Reshaping an antibody against an ArsR family regulator

The binder covers a loop and its neighboring helices on the target, an ArsR family DNA-binding transcriptional regulator from Alphaproteobacteria. This surface mixes hydrophobic side chains with threonines and positive charges.

Target sequence: MGGIAYLVGMSKALPHPGPEAIDLSAVLDALRDPIRRAIVLMVAEEGERRCSSFLHCTTKTNLTYHVARLREAGVVRVRVEGPARIVSLRRAELDARFPGLLDAVLAGTRQDPPLARLVETA

Starting antibody Fv: VH: EVQLVQSGAEVKKPGASVKVSCKASGYTFTSYMIHWVRQAPGQGLEWIGGIILIFGNTIYRRKFQGRVTMTADTSTSTVYMELSSLRSEDTAVYYCARIDFGAFDYWGQGTLVTVSS VL: DVQVTQSPSSLSASVGDRVTITCRSSQSLLDDFGINSLSWYLHKPGKAPQLLIYEASTRASGVPDRFSGSGSGTDFTLTISSLQPEDFATYYCMQNLDDPYTFGQGTKVEIK

A model of the two together, with the target as the first chain:
């Protein structure tokens, strides 16, 4: 909701919901996807980083799509610095609105890694 | 030193399957995608697909969808590509390659798969 | 799918010549991260392909200075400033903007 409110004529600013507009259903929908949980876990453990730093581990299409879904839900913030896009976790805002939610999702993500499904057939 | 070492050449009959291995060393295995590229005799390079190890999924070129399966064994740092229902036009050298900066920075030595009656 | 087309399909040149190979994409390869999603490879018979240039213009580690890449959007160029005997090979561009990743048809460089 908040991200959609920014005006198209205000440049190429990326939409982000304001802290009060972060919606539980949107956050849960964003975190339902195991790829998006893996991205969030990497940012949580490594700190803020350039979006391009994921391009050894995923495709550009996956990265663009999934980062946009996380940004629009208010899980991450994407900041534009020149040609670079920096992704960071909106942990303080998520923790303030939904105490304990992010930590439980991260703990669950560590215990159910997406890779396990591919390695079981090897 | 980054290395990708592939299994040896295979001769198969039409309709059979082949499974080619690619053992990686010298880097953090699960952090990098590994993709597969082939070259048929007299032809250019053709991308087949890749395995996205950190996310646990695969991407396949549409023409191979349903015939190709890519898997991995993290305990041996090895990826596999299995191609089924082989045809003579599948005769090619098959390469595995690692992705960095969106490009194939290290390649395996290639595996010749020959499909003949 | 994104298509890339190389020109020429083949060429013959002498040692010391400047060689130029072009790669044209069916759509812009500039991604949402500000990067041109194009790489160049050298391939000799019996050997694995070798990365020369990534992100359109960045030379890969260990690649000699005579190789350079340029271009943006849809039009890209690989230049070999002074052709050496070891440079006879087939050269490929590849786009990685979107799957399926696609290669150009190749440019065979023959040394006279």

Binder residues are marked heavy or light, and numbering is sequential along each chain. Every structure and binding outcome here is computed rather than measured. Each step is compared with the working design, the best so far.

1. What follows from changing heavy S to Y at position 31, I to Q at 54, N to F at 57 and G to H at 102? Predicted affinity decreases, and the edits are dropped. Heavy I54 lay against target M42 and C57, which may suit polar glutamine poorly. The variant has no reliable pose, however, so the cause stays uncertain.

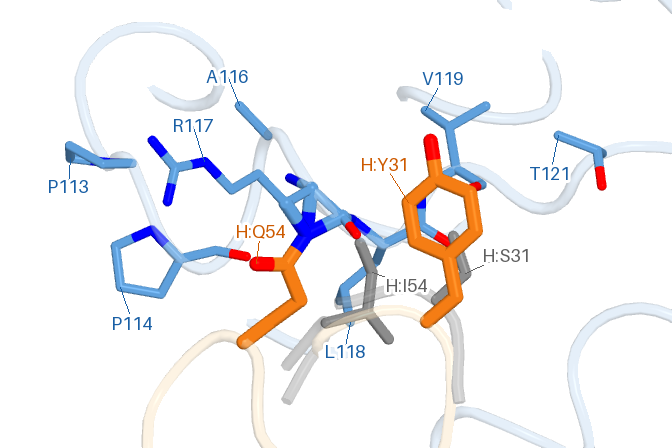
Heavy I to Q at 54 and S to Y at 31, old side chains gray and new orange, with target P114, R117 and L118 in blue. These views use one predicted model apiece and draw its polar contacts as dashes; some don't hold up in repeat predictions, and the text doesn't count them.

2. What about heavy S to A at position 31, I to N at 51 and I to L at 52, with light D to S at 31? Predicted binding is weaker, so the starting design stays. Serine cannot keep light D31's salt bridge to target K60, and asparagine replaces a hydrophobic neighbor of target L118. Either might matter, but the new contacts are unresolved.

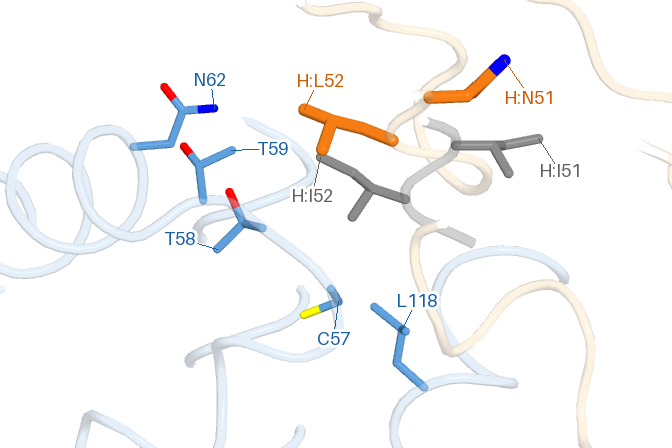
Heavy I to L at 52 and I to N at 51, with target T58 and L118.

3. How does the design fare with heavy S to D at position 31, M to S at 33 and I to F at 54, plus light S to D at 37? The set brings a predicted loss and is discarded. Heavy M33 lay along target H56 through T59, and light S37 hydrogen-bonded to target K60. Without a dependable structure, the loss cannot be traced to either.

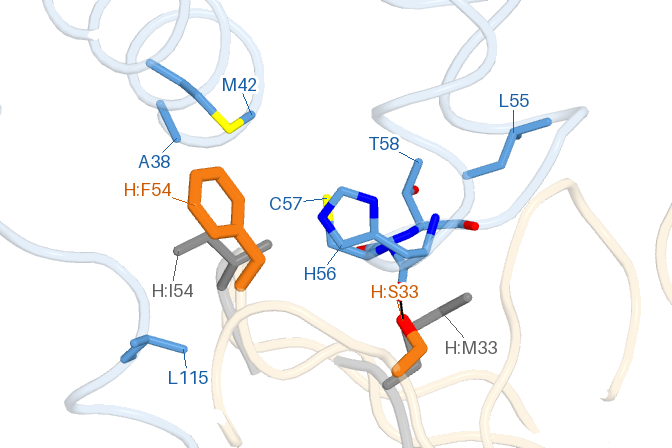
Heavy M to S at 33 and I to F at 54, with target M42, H56 and C57.

4. What comes of heavy G to L at position 102, with light D to E at 31, L to H at 97 and D to H at 99? Predicted affinity decreases, and nothing is kept. Of the original residues, only light D31 made substantial contact, with target K60. Glutamate preserves its charge, and the uncertain pose offers no explanation.

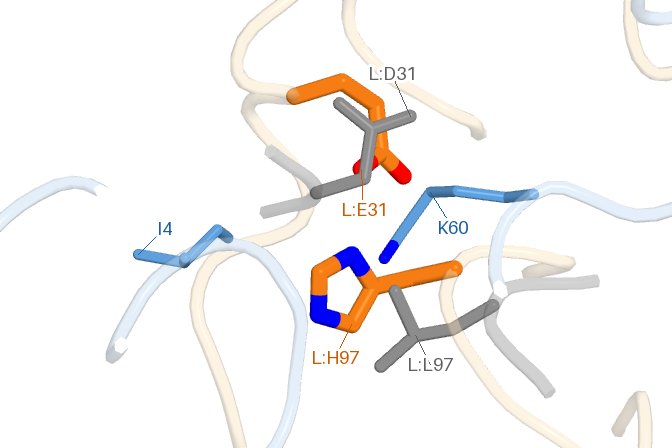
Light D to E at 31 and L to H at 97, with target I4 and K60.

5. What happens with heavy I to L at position 52, F to V at 55 and T to I at 58, plus light N to W at 96? Predicted affinity is about level, so the working design stands. Heavy V55 touches target P34 and I35 but gives up phenylalanine's reach to A38, I39, M42 and T58. Heavy L52 adds target T59, and light W96 meets target L55 and K60, perhaps compensating.

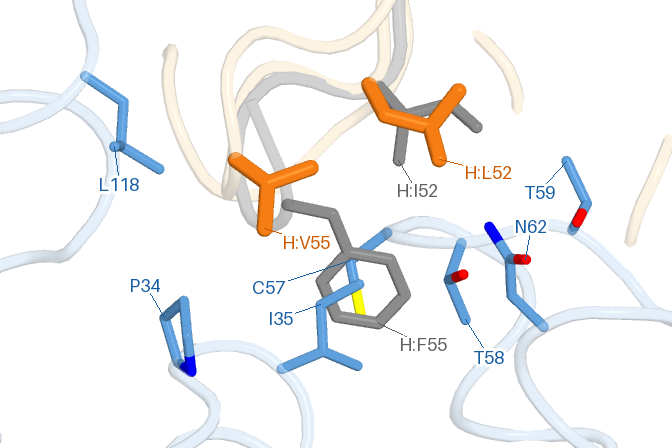
Heavy F to V at 55 and I to L at 52 near target P34, I35 and T59, with the old binder overlaid on the new pose.

6. What results from heavy M to S at position 33, I to F at 52 and F to E at 101, with light T to N at 58? Predicted affinity increases, and all four edits carry forward. The pose shifts: heavy S33 loses methionine's contacts, while heavy F52 spreads over target C57, T58 and T59, and heavy N57 hydrogen-bonds to the target C57 backbone. Heavy E101 and light N58 make no lasting contact. The broad ring plausibly suits this loop, though its contribution is not isolated.

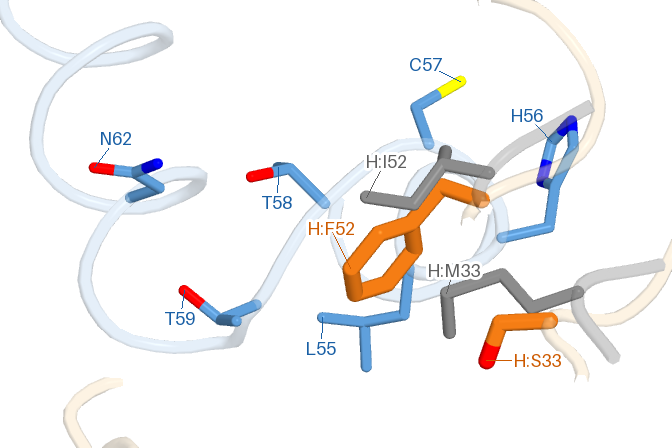
Heavy I to F at 52 and M to S at 33, with target H56 through T59.

7. What does heavy F to Y at position 52 do? Predicted binding weakens, and phenylalanine stays. Both rings cover target C57, T58 and T59, so the contacts do not explain the difference. The added hydroxyl may be costly to bury.

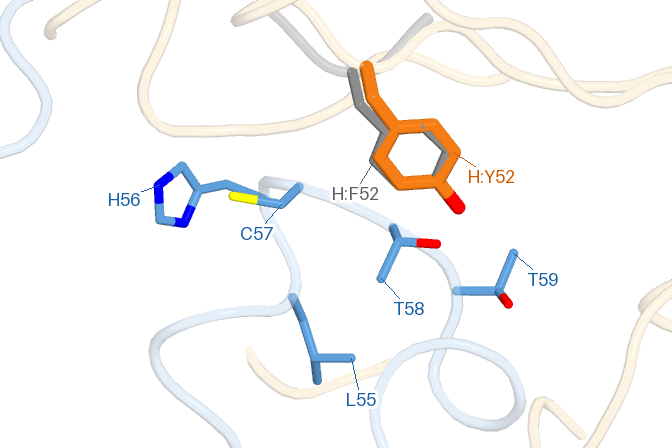
Heavy F to Y at 52, with target C57, T58 and T59.

8. What follows from heavy S to G at position 31, I to L at 51, F to M at 52 and N to L at 57? The predicted loss is large, and the set is dropped. No trustworthy pose emerges. Removing the heavy F52 ring and heavy N57's hydrogen bond to target C57 may loosen the hold on the loop.

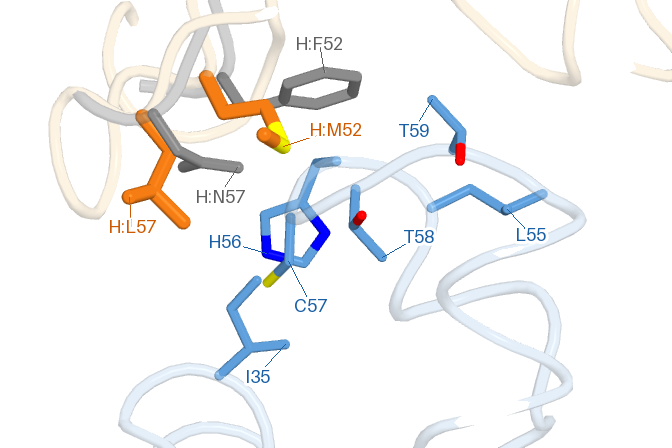
Heavy F to M at 52 and N to L at 57, overlaid on the earlier pose beside target C57 through T59.

9. How does heavy I to F at position 54 fare alone? Predicted affinity decreases, so isoleucine remains. The ring keeps target C57 and trades H56 for A38, while hydrogen bonds from heavy N57 to target C57 and light L97 to target T61 disappear. Extra bulk may nudge the binder out of alignment.

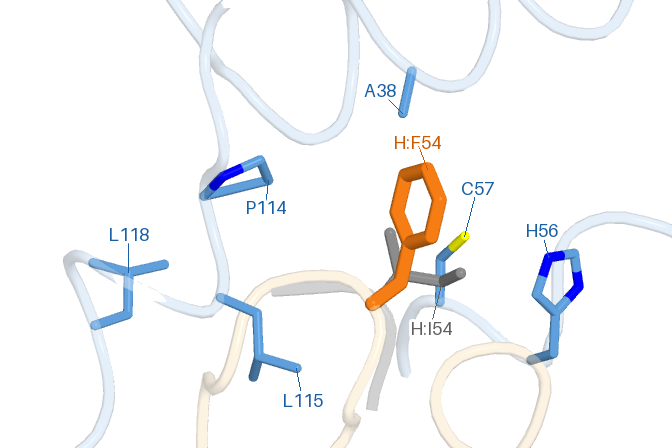
Heavy I to F at 54, with target A38, H56 and C57.

10. What about heavy S to D at position 31, L to P at 53 and I to F at 54, with light L to Y at 97? Predicted binding is much weaker, and none is retained. The variant cannot be placed reliably. Heavy F54, replacing the isoleucine against target H56 and C57, is unfavorable alone, and proline may further distort its loop.

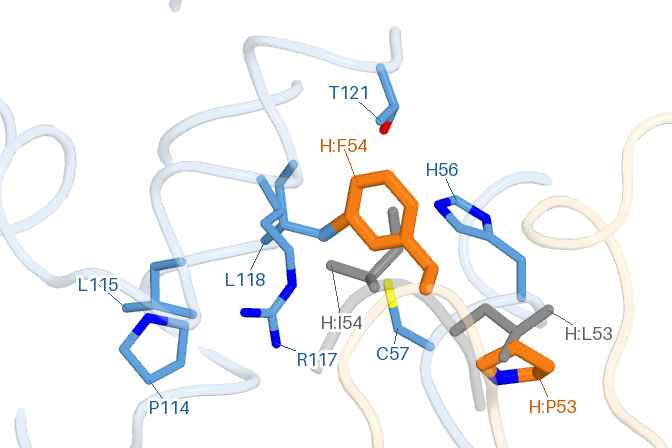
Heavy I to F at 54 and L to P at 53, with target H56, C57 and L118.

11. What is the effect of light D to Y at position 31? Predicted affinity is essentially unchanged, and aspartate stays. Tyrosine still rests against target K60 without the salt bridge. Light D32 loses its hydrogen bonds to target T64 and R85 but gains a salt bridge to R85, possibly balancing the exchange.

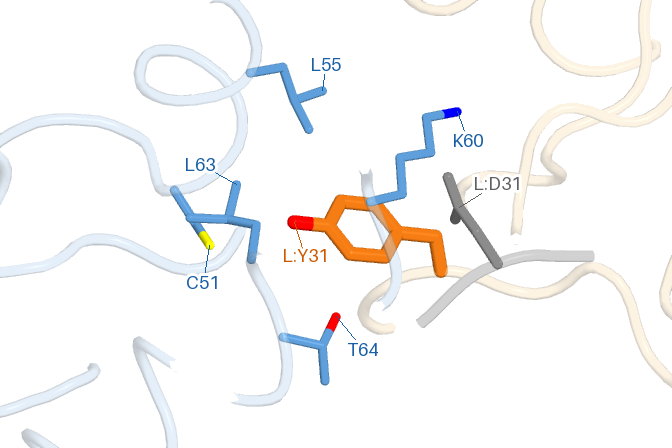
Light D to Y at 31, with target K60, L63 and T64.

12. What does heavy F to H at position 55 do? Predicted affinity decreases sharply, so phenylalanine is kept. Its ring sits among target P34, I35, A38, C57 and P114. Histidine yields no credible pose and is probably too polar for this hydrophobic patch, which accommodates valine alongside the other edits of step 5.

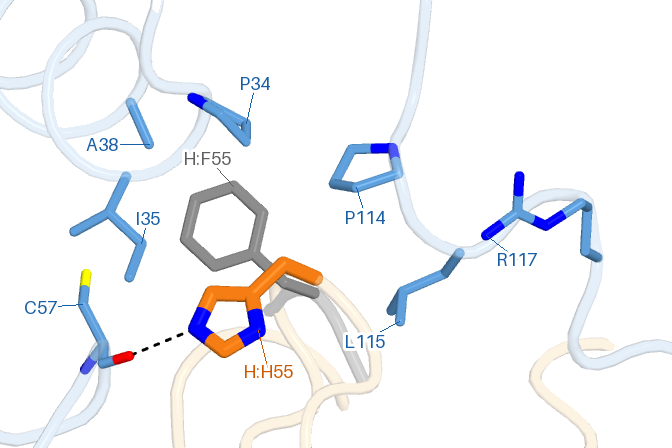
Heavy F to H at 55, with target P34, I35, A38 and P114.

13. What comes of heavy F to P at position 52, with light D to L at 31, S to D at 37 and D to N at 98? A large predicted loss rules the set out. It removes the ring covering target C57 through T59 while altering polar partners of target K60 and T61. Disturbing both regions may be too much, though the new arrangement is unresolved.

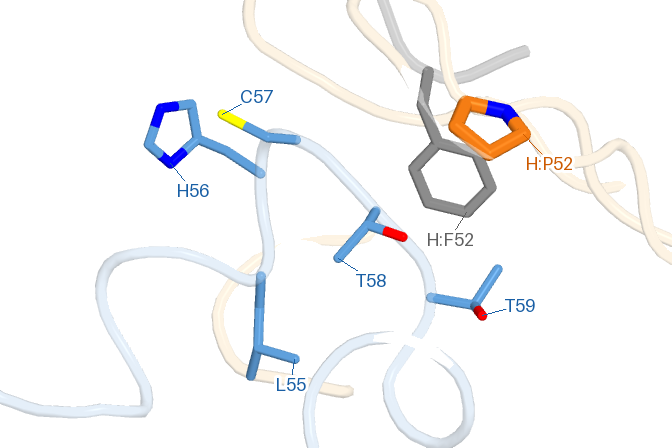
Heavy F to P at 52, with target C57, T58 and T59.

14. What happens with light L to V at position 30, L to Y at 97, D to N at 98 and P to A at 100? Predicted binding is stronger, and all four join the working design. Light positions 97 and 98 give up hydrogen bonds to target T61, but light N96 and D99 gain backbone-mediated ones with target K60. Light V30 and A100 make no persistent contact. The loop may be settling differently, though no single edit can be credited.

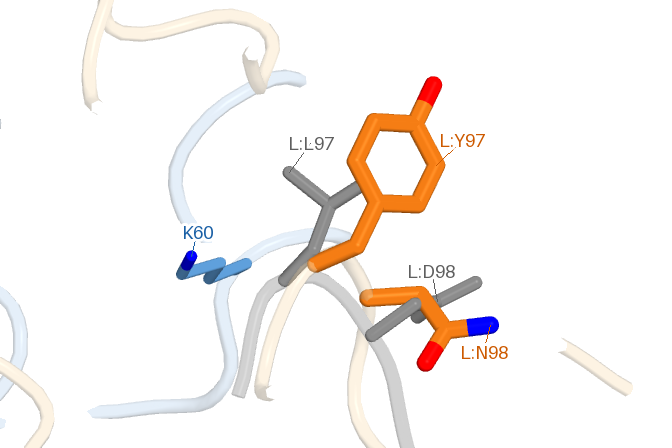
Light L to Y at 97 and D to N at 98 near target K60, with the old binder overlaid on the new pose.

15. How does heavy I to A at position 99 fare? It brings a predicted gain and is kept. Neither side chain steadily touches the target, but heavy E101 now meets target S52 and S53, and light D32 hydrogen-bonds to target T64. The smaller residue probably acts indirectly, giving its loop room to move.

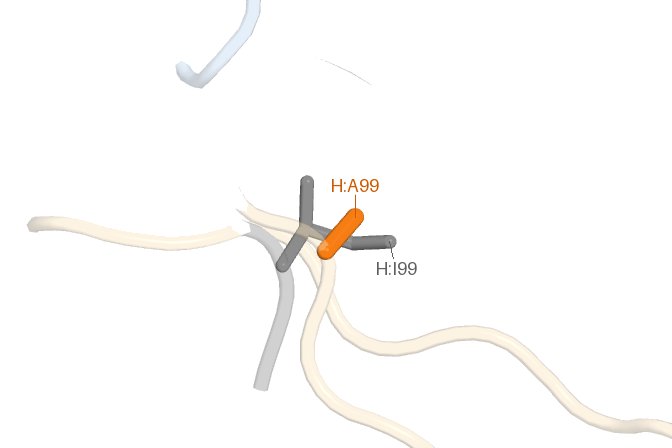
Heavy I to A at 99, with no target residue close enough to draw.

The best design overall combines steps 6, 14 and 15, with a confidently modelled interface and much stronger predicted binding than the start.

Final sequence: VH: EVQLVQSGAEVKKPGASVKVSCKASGYTFTSYSIHWVRQAPGQGLEWIGGIFLIFGNTIYRRKFQGRVTMTADTSTSTVYMELSSLRSEDTAVYYCARADEGAFDYWGQGTLVTVSS VL: DVQVTQSPSSLSASVGDRVTITCRSSQSLVDDFGINSLSWYLHKPGKAPQLLIYEASNRASGVPDRFSGSGSGTDFTLTISSLQPEDFATYYCMQNYNDAYTFGQGTKVEIK

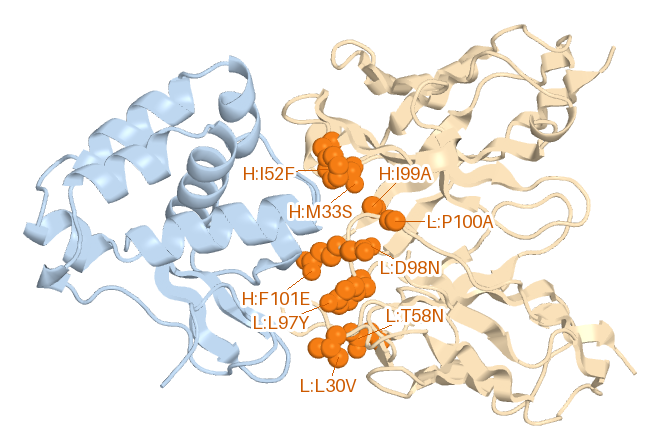
The whole final complex, target pale blue and binder pale orange, with side chains that differ from the start as orange spheres.

On the heavy chain, the predictions favor hydrophobic contact: F52 across target H56 through T59, F55 against target P34, I35, P114 and L115, and an aliphatic I54 beside target L118. They also favor a small residue at heavy 99, with nearby heavy E101 reaching target R50 and S52.

On the light chain, the favored design surrounds target K60 with polar partners: D31 supplies a salt bridge, while S37, N96, Y97 and D99 supply hydrogen bonds, several involving backbone. That salt bridge appears replaceable. Aromatic light F33 covers target C51 and L63, and acidic light E55 pairs with target R50.

The predictions argue against tyrosine at heavy 52, phenylalanine at heavy 54 and especially histidine at heavy 55. Edits seen only in groups need more caution, since heavy S33, light Y97 and light N98 each appear in both a predicted loss and a predicted gain.